User: The target sequence is: MKSKLAYYRESRIRHLDRSVLIEFEDGFEEVKGLFGKKKKKRPKVSLYRISKIEGQYCPLTTLWLVNYSTGEERTIKVSSERQVHTYVEEEY
The starting minibinder is: NELREMAERLAEMLDDAVLDMEYYLQRIRRSGGSAKYDRRMYMKAKTRFFALLPLYRRVEALLEQ

Predicted starting complex, target first:
Amino acid sequence: MKSKLAYYRESRIRHLDRSVLIEFEDGFEEVKGLFGKKKKKRPKVSLYRISKIEGQYCPLTTLWLVNYSTGEERTIKVSSERQVHTYVEEEY
Amino acid sequence: NELREMAERLAEMLDDAVLDMEYYLQRIRRSGGSAKYDRRMYMKAKTRFFALLPLYRRVEALLEQ
């Protein structure tokens, strides 16, 4: 079965469905600029599946995430009002 | 000197614009082009880059005189 990712919408954490993937920050990387001499920090983002949601309607929500690319597990605590970009898998 | 410092500041601003362009372009490619916010942010960074580039080139030319 083949699939691709399609952008779905920007959603608040309190409105998430476990069927979507979310983008979330995953550190920074340093890169050398093309014109200047100073190193720059570029934010990294990763795409995650949601395995569990706790406290979704509370001011602070806990999400158990699985990195879409690596399978690495991660737990985050974020405001339920935080907006995130979401994606869905589409079969083709 | 002040001209050299101006060139350095412009170079840093150009680098920042390039990083923004790369960041939002990656997100656009991931979404298949459907993310209107990311396209807007990409174009904003691209506009900033091309506004600054001729200024940087002029300052560099003056430093070579």
Where do they meet?

Reply: The target, a DUF4258 domain-containing protein, offers a surface of strands and a loop carrying Phe35. The binder's first helix runs across this site, and both its helices surround target Phe35. All structures and binding effects here are computed predictions, not experimental observations.

User: Each design builds on the best design so far and is compared with it. What do the binder substitutions A11V and A35L do?

Reply: Ala11 rests against target Phe35, and loop residue Ala35 grazes target Tyr7. The design is predicted to bind worse. No reliable pose emerges, though valine may crowd Phe35.

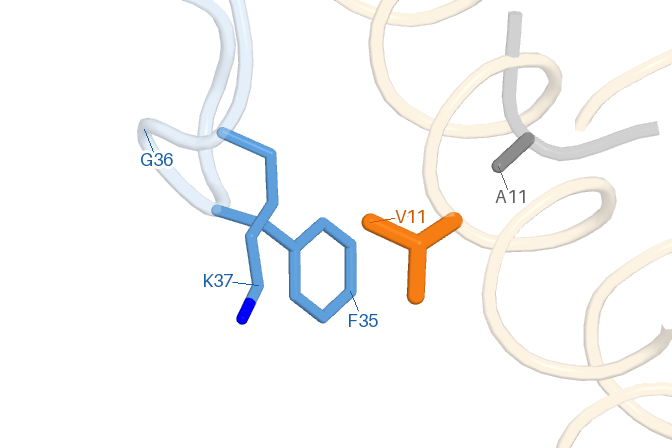
A11V near target Phe35, with the old side chain gray, the new one orange and target residues blue. The close-ups each come from a single predicted structure, whose polar contacts are dashed; the discussion ignores those that don't recur across predictions.

User: What about E12L with R30F?

Reply: In the first helix, Glu12 and Arg30 form salt bridges with target Lys40 and Glu23, respectively. The pair is predicted to be very damaging. Its placement is uncertain, plausibly because neither hydrophobic replacement can pair with a charge.

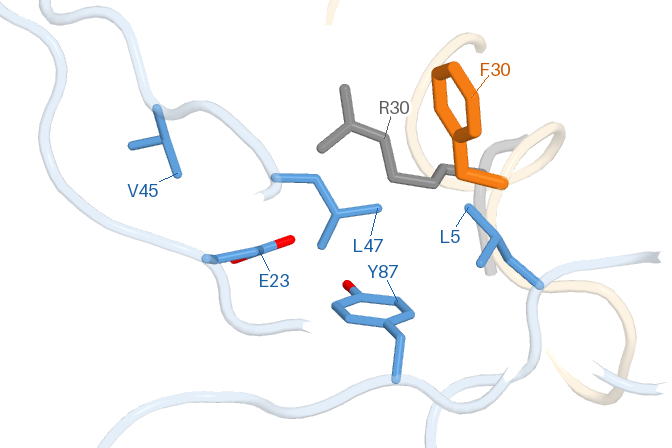
R30F near target Glu23 and Tyr87.

User: And A11M with D15S?

Reply: Ala11 touches target Phe35, while Asp15 hydrogen-bonds to the target backbone at Leu34, Phe35 and Gly36. This design is predicted to bind far worse, with no dependable pose. Serine probably cannot hold that loop as a carboxylate does.

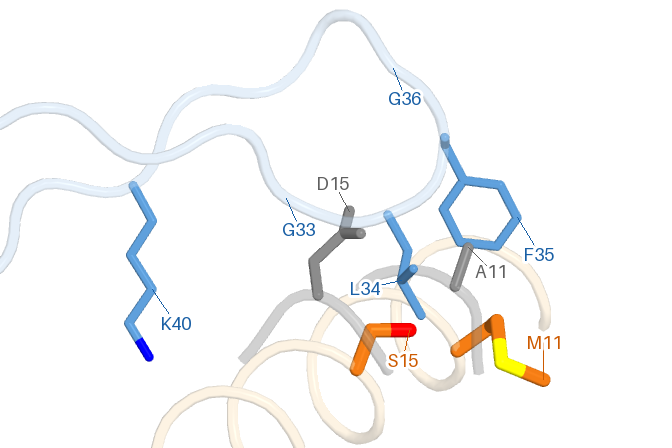
D15S and A11M beside target Leu34, Phe35 and Gly36.

User: How about A11T and D15L?

Reply: The same Phe35 contact and backbone bonds are involved. These substitutions are predicted to impair binding severely. The arrangement is unresolved, but leucine's side chain cannot hydrogen-bond, which may leave the target loop unanchored.

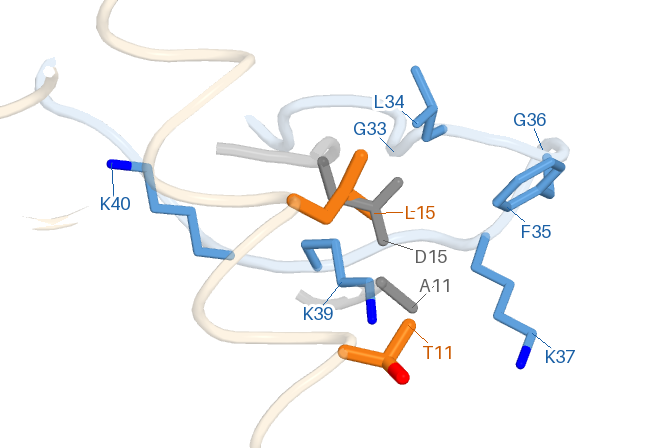
D15L and A11T beside target Leu34, Phe35 and Gly36.

User: What happens with A35I and T47R?

Reply: Ala35 only brushes target Tyr7, and Thr47, in the second helix, has no lasting target contact. The design is predicted to bind far better, and both substitutions carry forward. Ile35 settles against target Tyr7 and His85, and binder Ser34 now meets Tyr7 too. Arg47 makes no steady contact, so added loop packing is the likelier reason, though neither change is isolated.

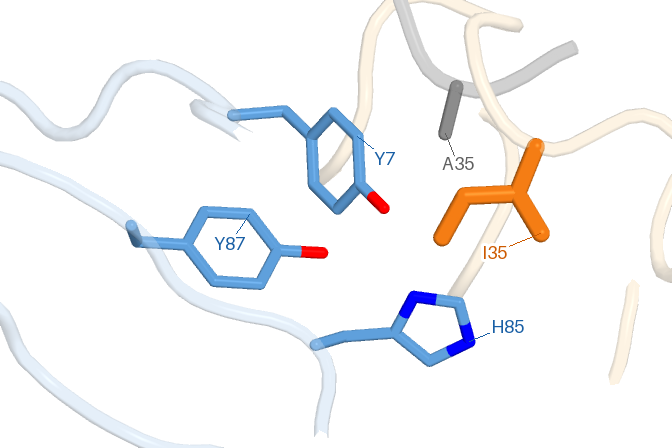
A35I among target Tyr7, His85 and Tyr87.

User: And L14W with R30K?

Reply: Leu14 touches target Phe35, while Arg30 pairs with target Glu23 and lies against target Leu47 and Tyr87. The combination is predicted to be highly damaging. No convincing pose results; tryptophan may be too bulky, or lysine a poor stand-in.

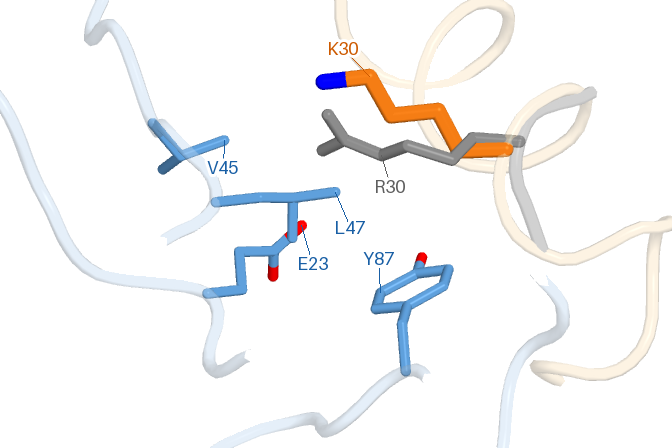
R30K, overlaid on the earlier design's pose, near target Glu23 and Tyr87.

User: What do A11L and V18K do?

Reply: Ala11 and Val18 contact target Phe35 and Leu34, respectively. The design is predicted to bind much worse. Both replacements still reach the loop, but binder Leu14 loses Phe35, and binder Glu12 loses its salt bridge to target Lys40. Larger side chains may disturb a close fit.

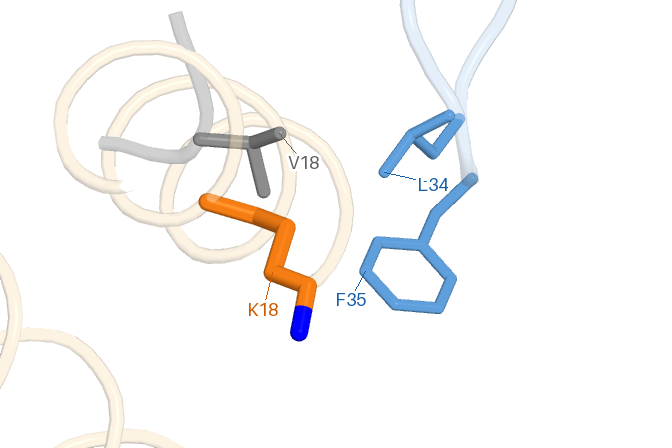
V18K beside target Leu34 and Phe35.

User: And A7R with I35L?

Reply: Ala7 has no stable target partner, while Ile35 contacts target Tyr7 and His85. The pair is predicted to impair binding greatly. Arg7 stays unengaged, Leu35 keeps only Tyr7, and binder Ser34 loses that ring, although binder Arg27 gains a hydrogen bond to His85. Isoleucine's branching may fit better here.

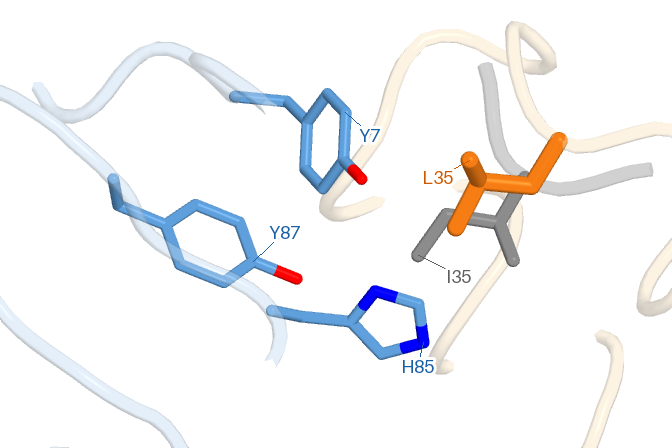
I35L near target Tyr7 and His85.

User: What about D15S with S31I?

Reply: Asp15 bonds to the target loop's backbone, and Ser31 sits against target Tyr7 and Tyr87. This design is predicted to bind far worse and cannot be placed reliably. Lost hydrogen bonds or crowding at the tyrosines could be responsible.

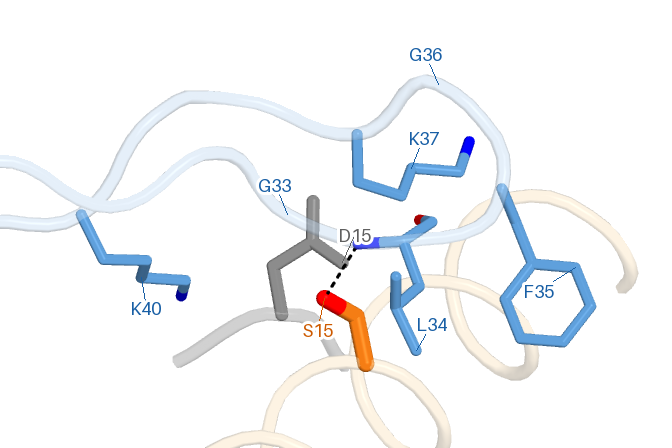
D15S beside target Leu34, Phe35 and Gly36.

User: And L14F with R30K?

Reply: Leu14 borders target Phe35, and Arg30 bridges to target Glu23. The substitutions are predicted to be very damaging, leaving no trustworthy pose. An aromatic ring may overfill the space beside Phe35, but lysine's share is unknown.

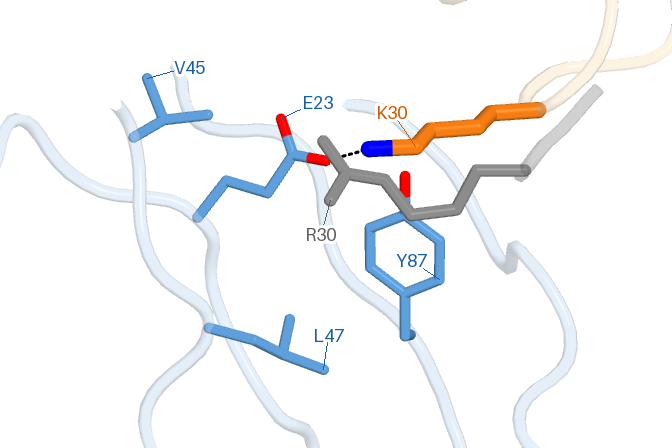
R30K near target Glu23, Leu47 and Tyr87.

User: How do E12Y and I35Y fare?

Reply: Glu12 touches target Lys38 and pairs with target Lys40, while Ile35 spans target Tyr7 and His85. The design is predicted to bind much worse. Tyr12 contacts Lys40, including through a backbone hydrogen bond, but forms no salt bridge, and Tyr35 misses His85. Binder Ser31 and Ser34 stop packing against Tyr7, suggesting the larger ring rearranges the binder loop.

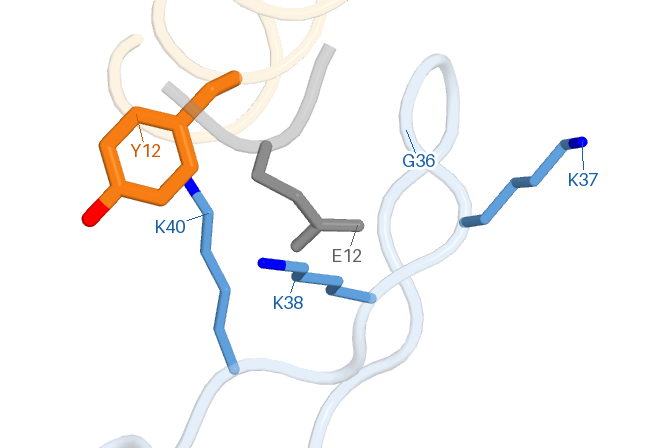
E12Y near target Lys38 and Lys40.

User: What about A11S with L14V?

Reply: Ala11 and Leu14 both flank target Phe35. The changes are predicted to impair binding sharply. Both replacements keep that contact, yet the salt bridges from binder Glu12 and Glu22 to target Lys40 and Arg42 disappear, and backbone hydrogen bonds to those target residues appear. A reshaped pocket may shift the helix.

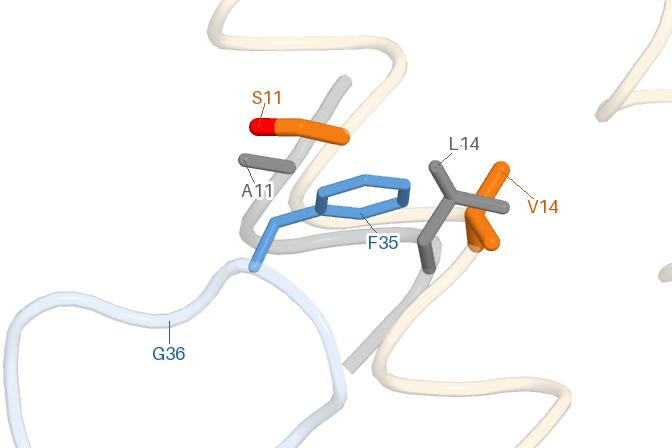
A11S and L14V beside target Phe35 and Gly36.

User: And E12D with I35A?

Reply: Glu12 engages target Lys38 and Lys40, and Ile35 target Tyr7 and His85. The pair is predicted to be strongly damaging. Asp12 keeps the salt bridge but loses Lys38, while Ala35 merely skims His85 and binder Ser34 leaves Tyr7. Reduced packing is a plausible cause.

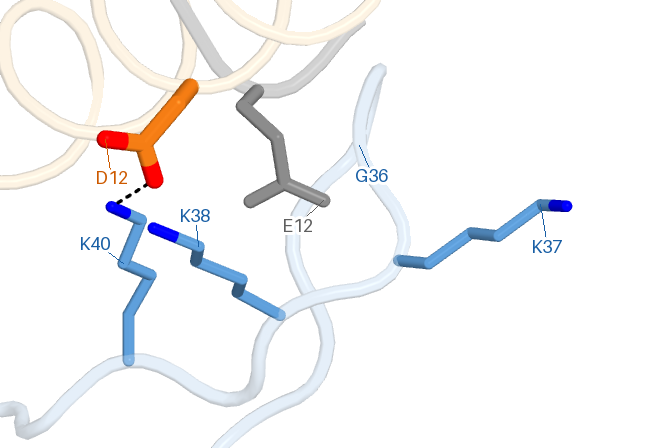
E12D near target Lys38 and Lys40.

User: What do L19I and R27K do?

Reply: In the first helix, Leu19 touches target Val31 and Lys40, and Arg27 pairs with target Glu23. The substitutions are predicted to improve binding, and both join the best design so far. Those contacts persist, Ile19 adds target Arg42, and binder Lys27 and Tyr23 gain target Val45. The helix probably sits more snugly on the strands, through either change or both.

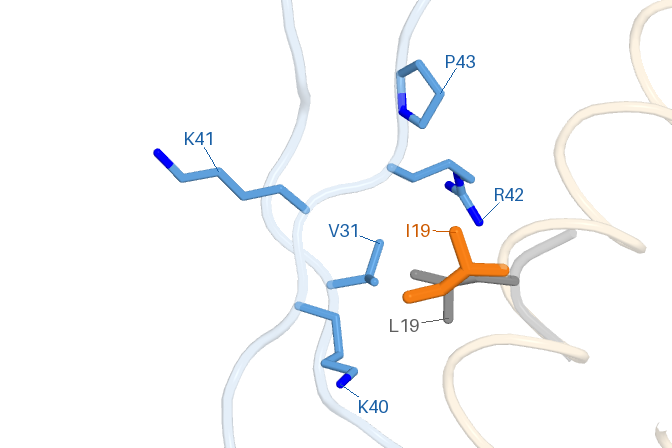
L19I among target Val31, Lys40 and Arg42.

User: And E12D with S34K?

Reply: Glu12 meets target Lys38 and Lys40, and Ser34 rests on target Tyr7. The pair is predicted to be tolerated, with binding about unchanged, and is not carried forward. Asp12 retains the salt bridge, and Lys34 the Tyr7 contact. This suggests that I35A drives the loss when paired with E12D.

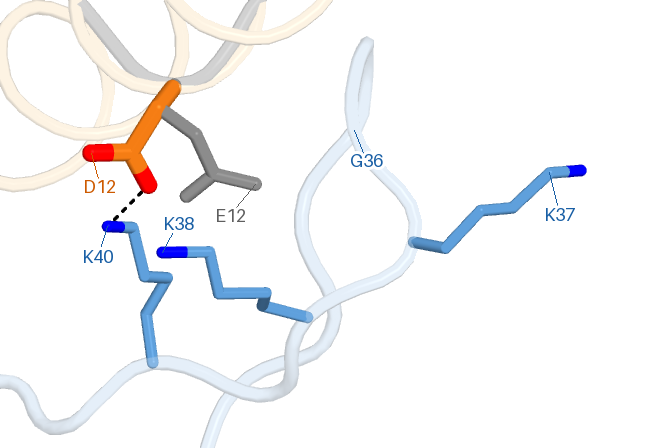
E12D beside target Lys38 and Lys40.

User: What about L14W with D16W?

Reply: Leu14 contacts target Phe35, and Asp16 forms a salt bridge with target Lys40. The design is predicted to bind far worse. The tryptophans touch the same partners, but that bridge is gone, as is the one from binder Glu22 to target Arg42. Added bulk and lost charge may both contribute.

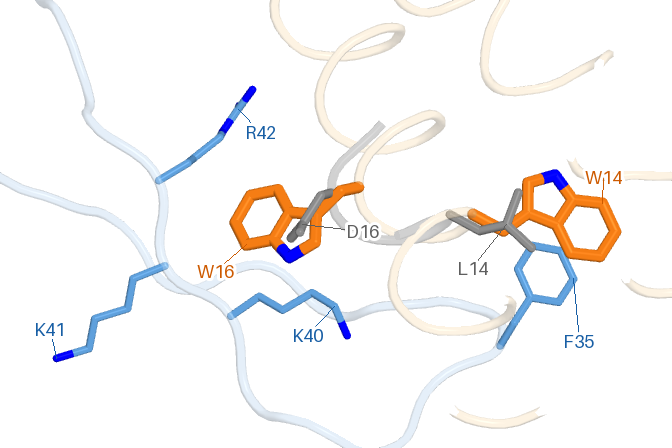
D16W and L14W near target Phe35, Lys40 and Arg42.

User: And Y23K with R30W?

Reply: Tyr23 covers target Arg42, Pro43 and Val45, while Arg30 engages target Glu23 and Tyr87. These changes are predicted to be severely damaging. Lys23 finds no steady partner, and Trp30 spreads across the strands without a salt bridge. Its broader packing apparently cannot offset the losses.

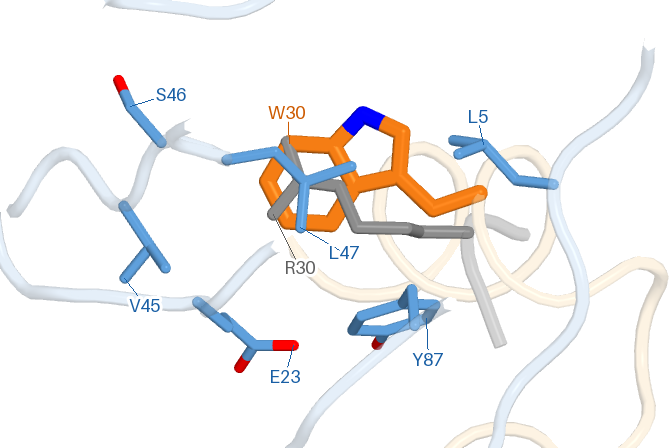
R30W near target Glu23, Val45, Leu47 and Tyr87.

User: How about D15M and I19E?

Reply: Asp15 grips the target loop's backbone, and Ile19 lies on target Val31, Lys40 and Arg42. The design is predicted to bind much worse, with no clear pose. Methionine probably forfeits the hydrogen bonds, and glutamate may put charge against hydrophobic Val31.

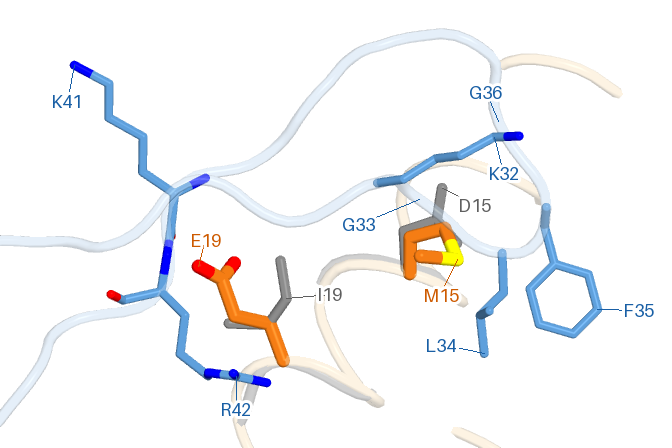
I19E and D15M, overlaid on the earlier design's pose, near target Leu34, Phe35 and Arg42.

User: And R30K with L53N?

Reply: Arg30 meets target Glu23 and Tyr87, while Leu53 reaches target Phe35 from the second helix. The pair is predicted to impair binding heavily. Lys30 keeps both partners, but Asn53 disengages, and binder Tyr23 loses target Pro43 and Val45. A polar residue may weaken the Phe35 pocket, although every design containing R30K also fares poorly.

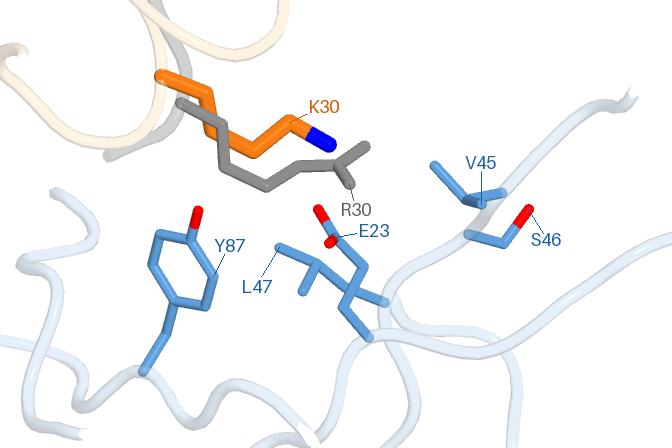
R30K beside target Glu23 and Tyr87.

User: Which design is best overall?

Reply: The one carrying L19I, R27K, A35I and T47R, which is predicted to bind far better than the start and has a confidently modelled interface.
Its sequence is: NELREMAERLAEMLDDAVIDMEYYLQKIRRSGGSIKYDRRMYMKAKRRFFALLPLYRRVEALLEQ

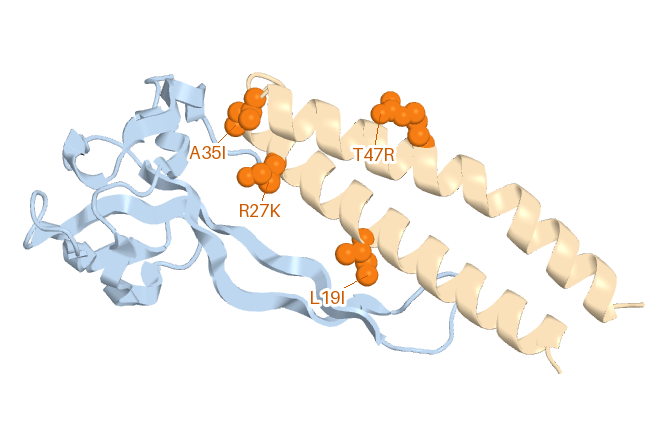
The final complex, with the target pale blue, the binder pale orange and side chains that differ from the start as orange spheres.

User: What does this target want from a binder?

Reply: The predictions favor a close-fitting hydrophobic pocket for target Phe35, made of binder Ala11, Leu14, Phe49, Leu53 and Tyr56, with binder Asp15 bonding to the adjacent target backbone. They favor acidic side chains at binder positions 12, 16 and 22, facing target Lys40 and Arg42, and basic ones at 27 and 30, facing target Glu23, with arginine the safer choice at 30. Binder Ile19 and Tyr23 supply branched and aromatic packing on the strands, and binder Ile35 suits target Tyr7 and His85.

Because the substitutions come in pairs, single-position preferences remain inferences. Still, the predictions argue against resizing the pocket residues or making them polar, replacing Asp15, trading salt bridges for bulk, or exchanging Ile35 for alanine, leucine or tyrosine.